Fitting a nanobody to a polymerase nucleotidyl transferase domain

A surface that mixes aspartates, arginines and nonpolar side chains poses a problem: a binder must cover the greasy parts without burying unpaired charges. Such is the site on this polymerase nucleotidyl transferase domain-containing protein from Verrucomicrobiota. All structures and binding outcomes here are model predictions, not measurements.

Target sequence: MHRTHHNRRRPRANRRLPLRLWHPDVPGPLWNGTKRVRSKQISAYCRVVARESQPQRIILFGSYAAGSATPESDVDLIVVMPFQGSPTDQVVKIRGRAEAPFPMDLLVWKPGRMRRQDSFTRSVLREGKVMYEARHA

Starting nanobody: QVQLVETGGGLVQPGGSLKLSCAASGSLSSFPFVGWYRQAPGKQRELVATMYKRSLAFSEDSVKGRFTISRDNAKNTVYLQMNSLKPEDTAVYYCNAGPDPDPDDGYWGQGTQVTVSS

A model of the two together, with the target as the first chain:
Amino acid sequence: MHRTHHNRRRPRANRRLPLRLWHPDVPGPLWNGTKRVRSKQISAYCRVVARESQPQRIILFGSYAAGSATPESDVDLIVVMPFQGSPTDQVVKIRGRAEAPFPMDLLVWKPGRMRRQDSFTRSVLREGKVMYEARHA
Amino acid sequence: QVQLVETGGGLVQPGGSLKLSCAASGSLSSFPFVGWYRQAPGKQRELVATMYKRSLAFSEDSVKGRFTISRDNAKNTVYLQMNSLKPEDTAVYYCNAGPDPDPDDGYWGQGTQVTVSS
Repeated sequence: MHRTHHNRRRPRANRRLPLRLWHPDVPGPLWNGTKRVRSKQISAYCRVVARESQPQRIILFGSYAAGSATPESDVDLIVVMPFQGSPTDQVVKIRGRAEAPFPMDLLVWKPGRMRRQDSFTRSVLREGKVMYEARHA
Repeated sequence: QVQLVETGGGLVQPGGSLKLSCAASGSLSSFPFVGWYRQAPGKQRELVATMYKRSLAFSEDSVKGRFTISRDNAKNTVYLQMNSLKPEDTAVYYCNAGPDPDPDDGYWGQGTQVTVSS
């Protein structure tokens, strides 16, 4: 076993999956469900997503954006960014880089999706809260 | 894999009502989006109504106030209540369920015909 001074000479493979950017220690306290998620927890999570995935925008929608959330509500977020492949695969990548410390549902949209005229998109754009927006986009 | 089957279509007079059903062979709770689409002869398929999870339901402008989407998780079924039907509502109606509001990422049913005619 040992070796005494070790540090970090090769920990990349045995501690991480190949594409893991990993996780600085994301504080992920146990979610107990007795209170709704606080807005500063949501904002902190959005900052981690912004750092790790570099989206163009993050939008909060659903009950937390409307002010009607309960302890049973999930946080609903949309991450707007370019990506290839399926939206489901991209959600998996974002979640793998930013573990949510509360119940959350995540959608990812390509930037062009924002221009659709369907009622769901209009509701998100009208009633959602922009939690992050890249300054250069 | 999920199979979707629409039922409840038929012939109805203008001003009448129908309720369409979409039964899923797998759990619909795995799909945050469910929706109804329609395609009239010679036209492109268009979105009619969509529902995100159990809380956000929308009817598109062409049917707003007349059509309502809902779901029954115990029966694994999505519904479209259609009221005040007009001849221009005549179409094949399709159910879609998927992870995203883009229907190309979801599963489709085979469709059910609705005909509104005097």

Numbering runs sequentially along each chain, without antibody conventions. At this site, the target's D74, D76 and D105 lie near its nonpolar F61, L107 and F120, with R113 and R122 on the flanks. Each mutant is built from and compared with the baseline, the best design so far.

1. L56M changes a nanobody CDR2 leucine that rests against target F61. Predicted affinity increases. The methionine keeps F61 and also reaches F120, probably because its longer, flexible chain can span the two rings. L56M joins the baseline.

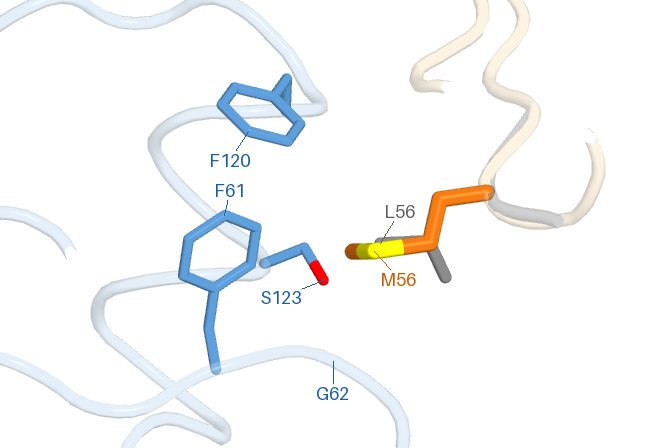
L56M near target F61, G62, F120 and S123, with the old side chain gray, the new one orange and target residues blue. Throughout, dashed lines are the polar contacts of just the one model drawn; only those that persist from model to model count as bonds in the text.

2. P32G removes a CDR1 proline lying against target W22, while M56L restores the leucine in place of the methionine touching F61 and F120. This mutant is predicted to bind worse. The nanobody shifts, G32 finds no stable partner, and L56 only grazes target G62. Lost nonpolar contact at either position could be responsible, and the baseline stands.

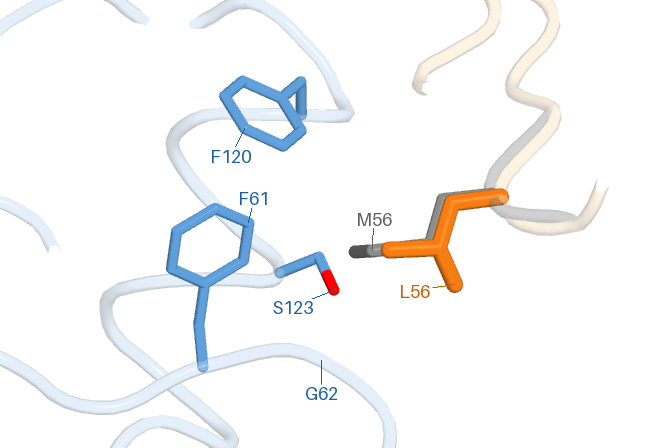
M56L beside target F61, G62, F120 and S123.

3. S30R replaces a CDR1 serine that just brushes target P24. The mutation is predicted to be neutral and is not kept. The arginine merely skims target W22, suggesting that this position is too peripheral to matter much.

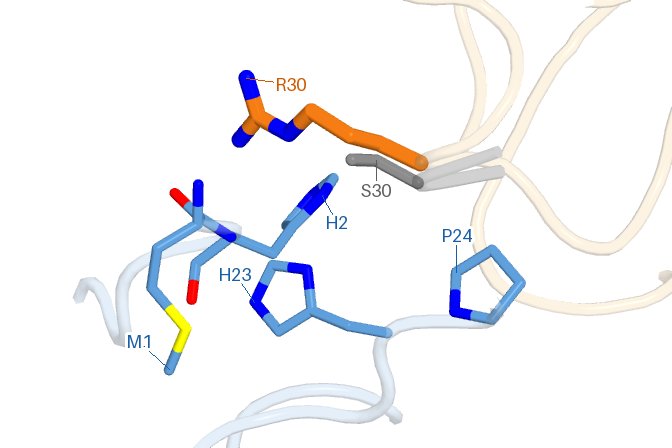
S30R with target M1, H2, H23 and P24.

4. S59R alters a CDR2 serine in marginal contact with target S119. It is predicted to destabilize the complex severely and is discarded. No reliable binding arrangement emerges, so contacts cannot explain the loss. One possibility is that a large side chain disturbs the neighboring F58 and E60, which both meet S119.

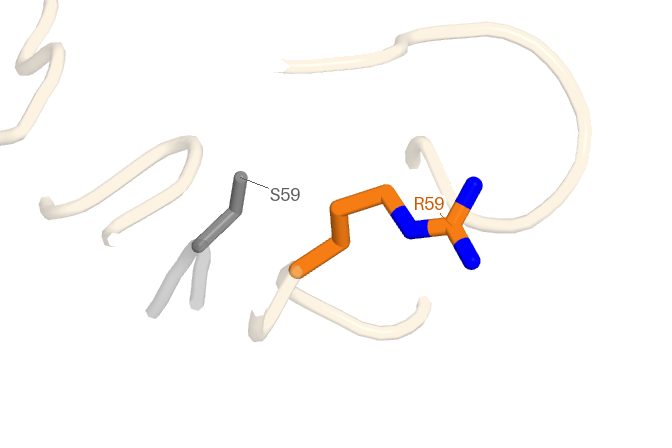
S59R, with no target residue near enough to draw.

5. S29G in CDR1 and R54P in CDR2 remove side chains that lightly touch target D25 and, for S29, P24. Predicted affinity is essentially unchanged, so the baseline stays. Neither new residue holds a contact. As the nanobody shifts, its P32 gains target L107 and its D100 pairs with R113, while its K53 loses D74 and its P101 leaves R113 and F120. These gains and losses may cancel.

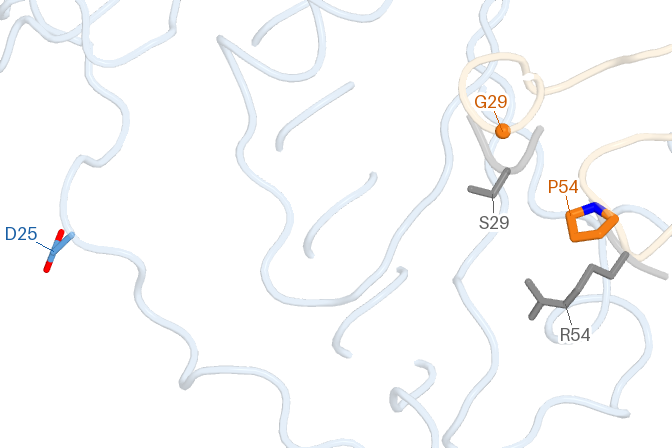
S29G and R54P near target D25.

6. S29G returns alongside S59K, replacing serines that graze target P24 and D25, and S119, respectively. The pair is expected to hurt badly and is dropped. Neither replacement engages the target, and the nanobody moves: framework E60 loses its hydrogen bonds to S119, and D61 its salt bridge to R122. Given mutants 4 and 5, the lysine is the likelier cause, though it is not isolated here.

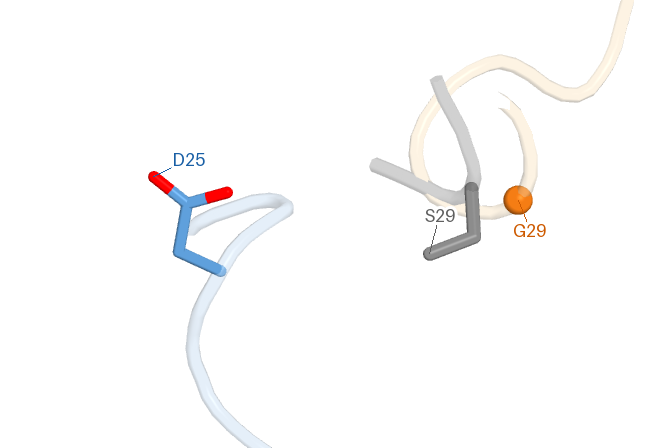
S29G near target D25.

7. Y52E replaces a CDR2 tyrosine that lies against target F61, D76 and F120 and hydrogen-bonds to D76. Predicted affinity decreases sharply, and the tyrosine stays. The model cannot place this mutant with confidence. Glutamate would plausibly sacrifice the ring's packing while bringing negative charge to the target's aspartates.

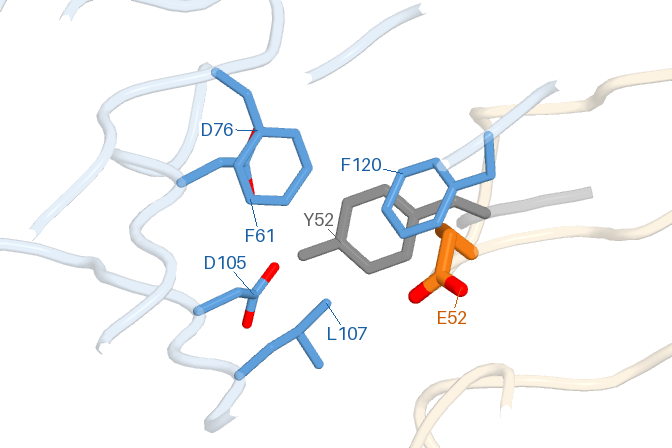
Y52E among target F61, D76, D105, L107 and F120.

8. K53I changes the CDR2 lysine that forms salt bridges with target D74, D76 and D105. The mutation is predicted to be deleterious and is not retained. Isoleucine still touches D105 but cannot balance its charge. Elsewhere, nanobody P32, M56 and P99 gain contacts, while P101 loses R113 and F120. Extra packing apparently cannot replace a cation at this acidic cluster.

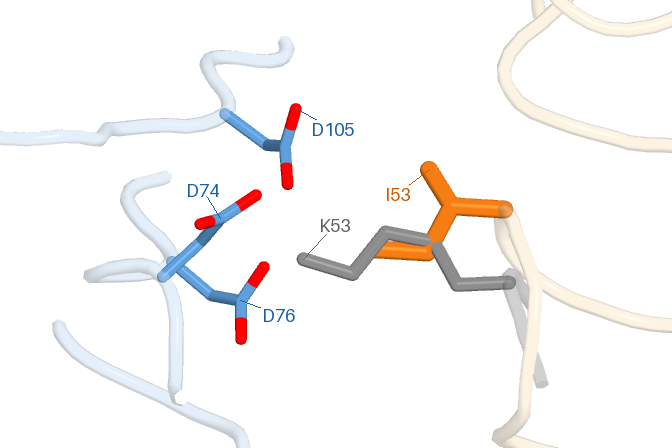
K53I facing target D74, D76 and D105.

9. F33D and F58V replace phenylalanines: F33 in CDR1 covers target L107 and F120, and F58 in CDR2 covers S119, F120 and S123. This mutant is predicted to bind far worse and is set aside. It has no dependable modelled placement. Stripping both rings from around F120 is a plausible cause, but their contributions cannot be separated.

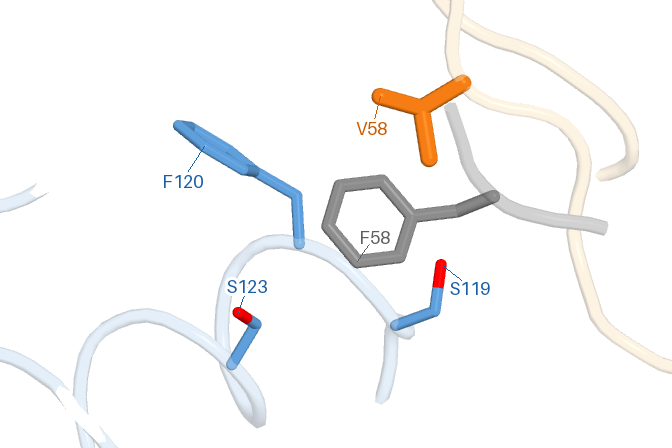
F58V beside target S119, F120 and S123.

10. Y52S shrinks the tyrosine that contacts target F61, D76 and F120 to a small alcohol. Predicted affinity falls, leaving the baseline as it is. The nanobody docks differently, with serine hydrogen-bonding to D74 and touching D105. A hydroxyl alone seems insufficient without the ring that positions it and covers the phenylalanines.

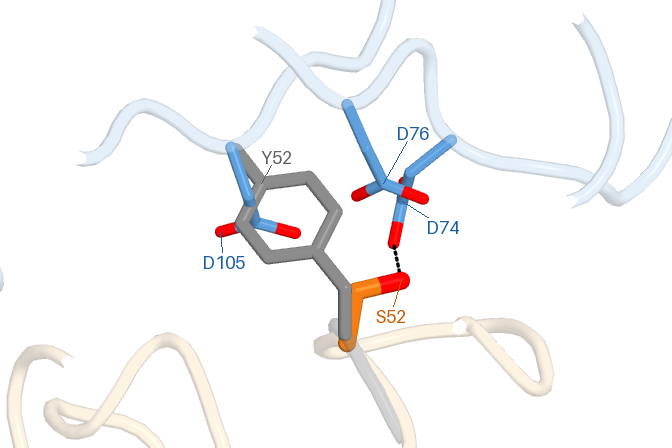
Y52S near target D74, D76 and D105, with the old binder superimposed on the new pose.

11. P32K in CDR1 and P101D in CDR3 exchange prolines for charged residues. P32 rests on target W22, and P101 on R113 and F120. Together they are predicted to stabilize the complex. In a shifted pose, K32 lies against D105 and hydrogen-bonds to the L106 backbone, while D101 hydrogen-bonds to W109 and forms a salt bridge with R113. Each charge appears to suit its surroundings, although neither is tested alone. Both enter the baseline.

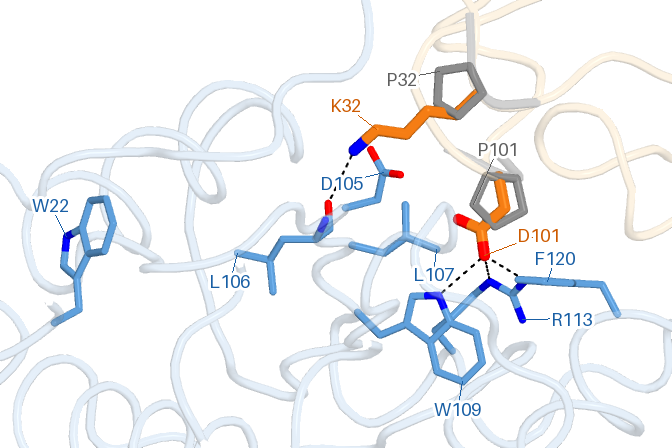
P101D and P32K with target W22, D105, L106, L107, W109, R113 and F120.

12. F33M replaces the ring on target L107 and F120, and Y52H the ring on F61, D76 and F120. The combination is predicted to be strongly deleterious and is rejected. M33 retains only F120, while H52 keeps both phenylalanines but loses D76 and its hydrogen bond. Nanobody L47 newly touches target D118. Either replacement may fit its spot too loosely.

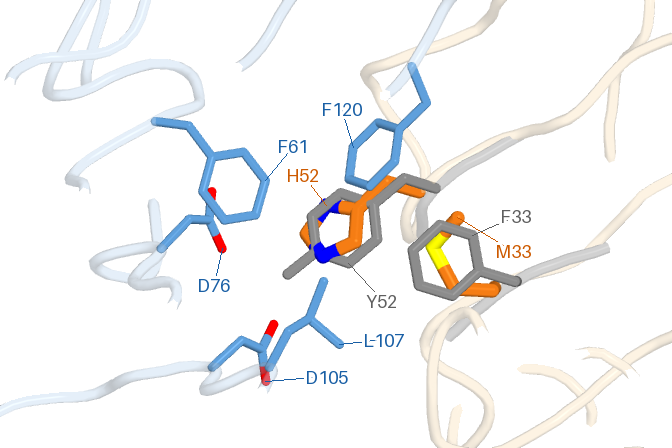
Y52H and F33M amid target F61, D76, D105, L107 and F120.

13. Y52T removes the tyrosine's ring from target F61, D76 and F120, while D100G removes a CDR3 side chain resting on P87. Predicted binding is much weaker, so neither is kept. T52 only skims D76 and D105, and G100 grazes L107. The nanobody shifts, its R54 engaging target E72 and D74, but its K32 leaves D105 and its K53 loses D74 and D76. The tyrosine may normally help hold those lysines in place, though the glycine could also contribute.

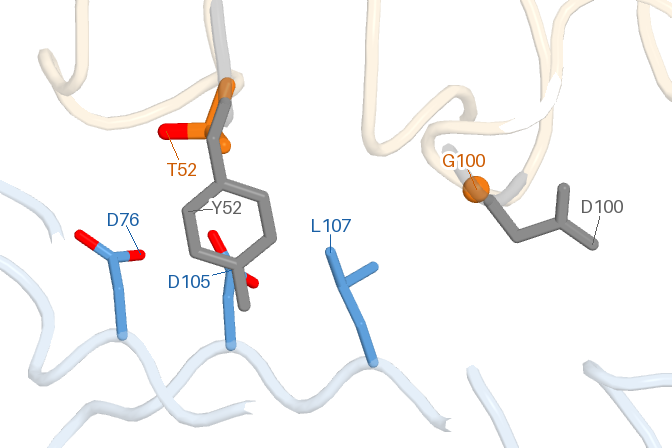
Y52T and D100G near target D76, D105 and L107, with the old binder superimposed on the new pose.

14. F33Y adds a hydroxyl to the ring on target L107 and F120, and S59L replaces a serine whose backbone now hydrogen-bonds to S119. The pair is predicted to destabilize the complex greatly and is not adopted. Both positions keep their contacts, so these do not explain the result. Elsewhere, nanobody L47 gains D118, but K32 loses D105, Y52 its packing on D76, and K53 its bridge to D74. Bulk at position 59 is again suspect, but the added hydroxyl cannot be ruled out.

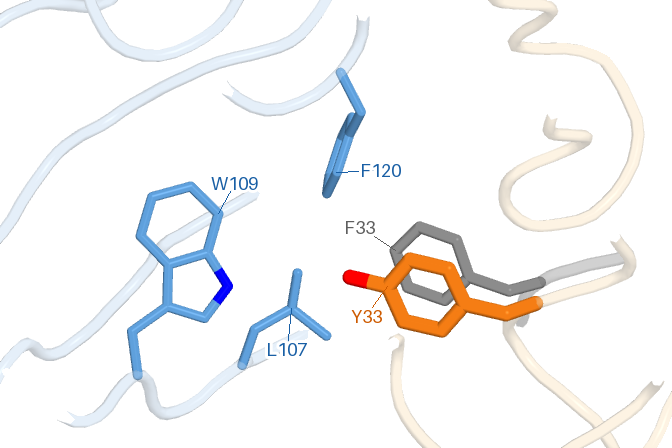
F33Y beside target L107, W109 and F120.

15. Y52D puts a short acid in place of the tyrosine that touches target F61 and F120 and hydrogen-bonds to D76. It is expected to hurt greatly, and the baseline holds. As with glutamate, no trustworthy arrangement is found, consistent with lost packing compounded by charge repulsion.

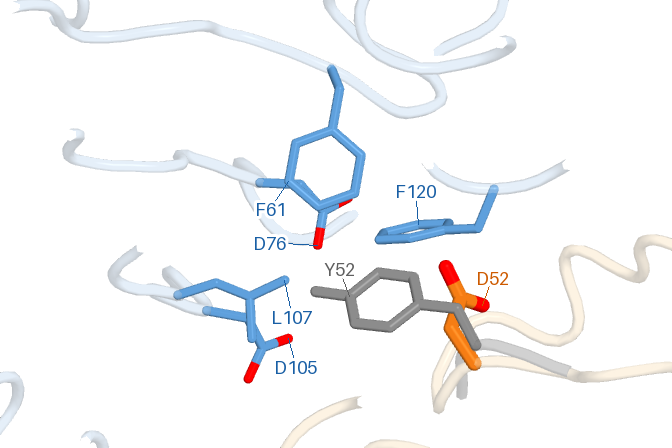
Y52D near target F61, D76, D105, L107 and F120, with the mutant overlaid on the earlier design's pose.

16. Y52R replaces the same tyrosine on target F61, D76 and F120, while D101I removes the aspartate bonded to W109 and R113. This mutant is predicted to bind much worse and is not kept. R52 touches F61 and forms salt bridges with D76 and D105, and I101 rests on F120. However, the nanobody shifts, its S59, E60 and D100 losing contacts with S119, D118 and P87, respectively. The new charge pairs apparently cannot offset the combined losses.

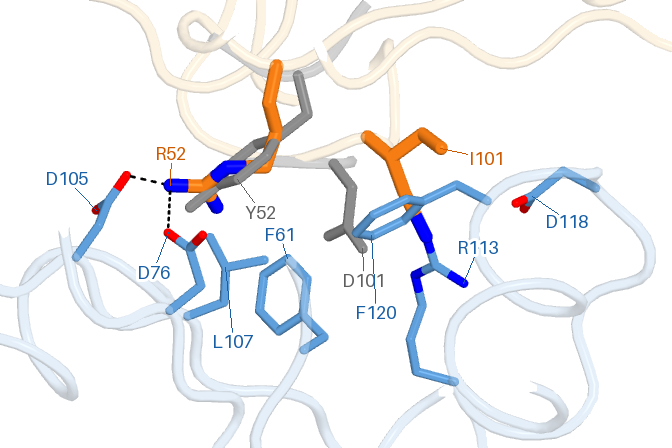
Y52R and D101I with target F61, D76, D105, L107, R113, D118 and F120.

The best design is mutant 11, carrying P32K, L56M and P101D. It is predicted to bind far better than the starting nanobody, with a confidently modelled interface in which M56 now rests on target F61 and G62.

Final nanobody: QVQLVETGGGLVQPGGSLKLSCAASGSLSSFKFVGWYRQAPGKQRELVATMYKRSMAFSEDSVKGRFTISRDNAKNTVYLQMNSLKPEDTAVYYCNAGPDDDPDDGYWGQGTQVTVSS

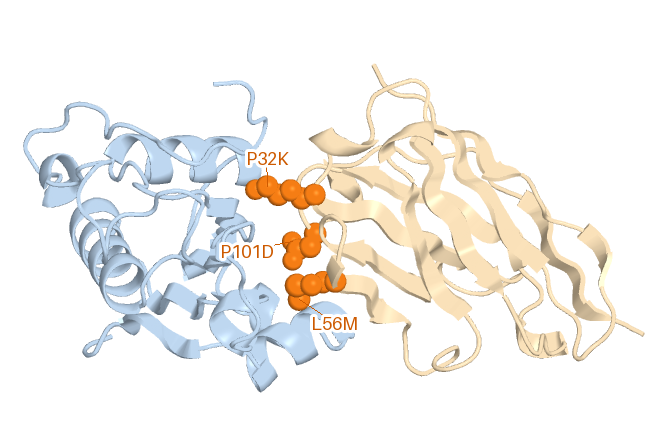
The whole final complex, with the target pale blue, the nanobody pale orange and side chains that differ from the start as orange spheres.

The predictions favor a binder that covers the target's F61, L107 and F120 with aromatic and nonpolar side chains: nanobody F33, Y52, M56 and F58. Tyrosine at 52 has the strongest support, probably because it combines ring packing with a hydrogen bond to target D76. Around this core, they favor complementary charges: K53 at the target's aspartate cluster and, as a pair, K32 by D105 and D101 by W109 and R113. The nanobody's E60 and D61 hold target S119 and R122 in the model, though neither is mutated, while positions 29, 30 and 54 appear tolerant of the changes tried. The predictions argue against replacing Y52, especially with an acid, removing the charge at 53, stripping the rings from 33 and 58 together, or putting a bulky residue in place of S59.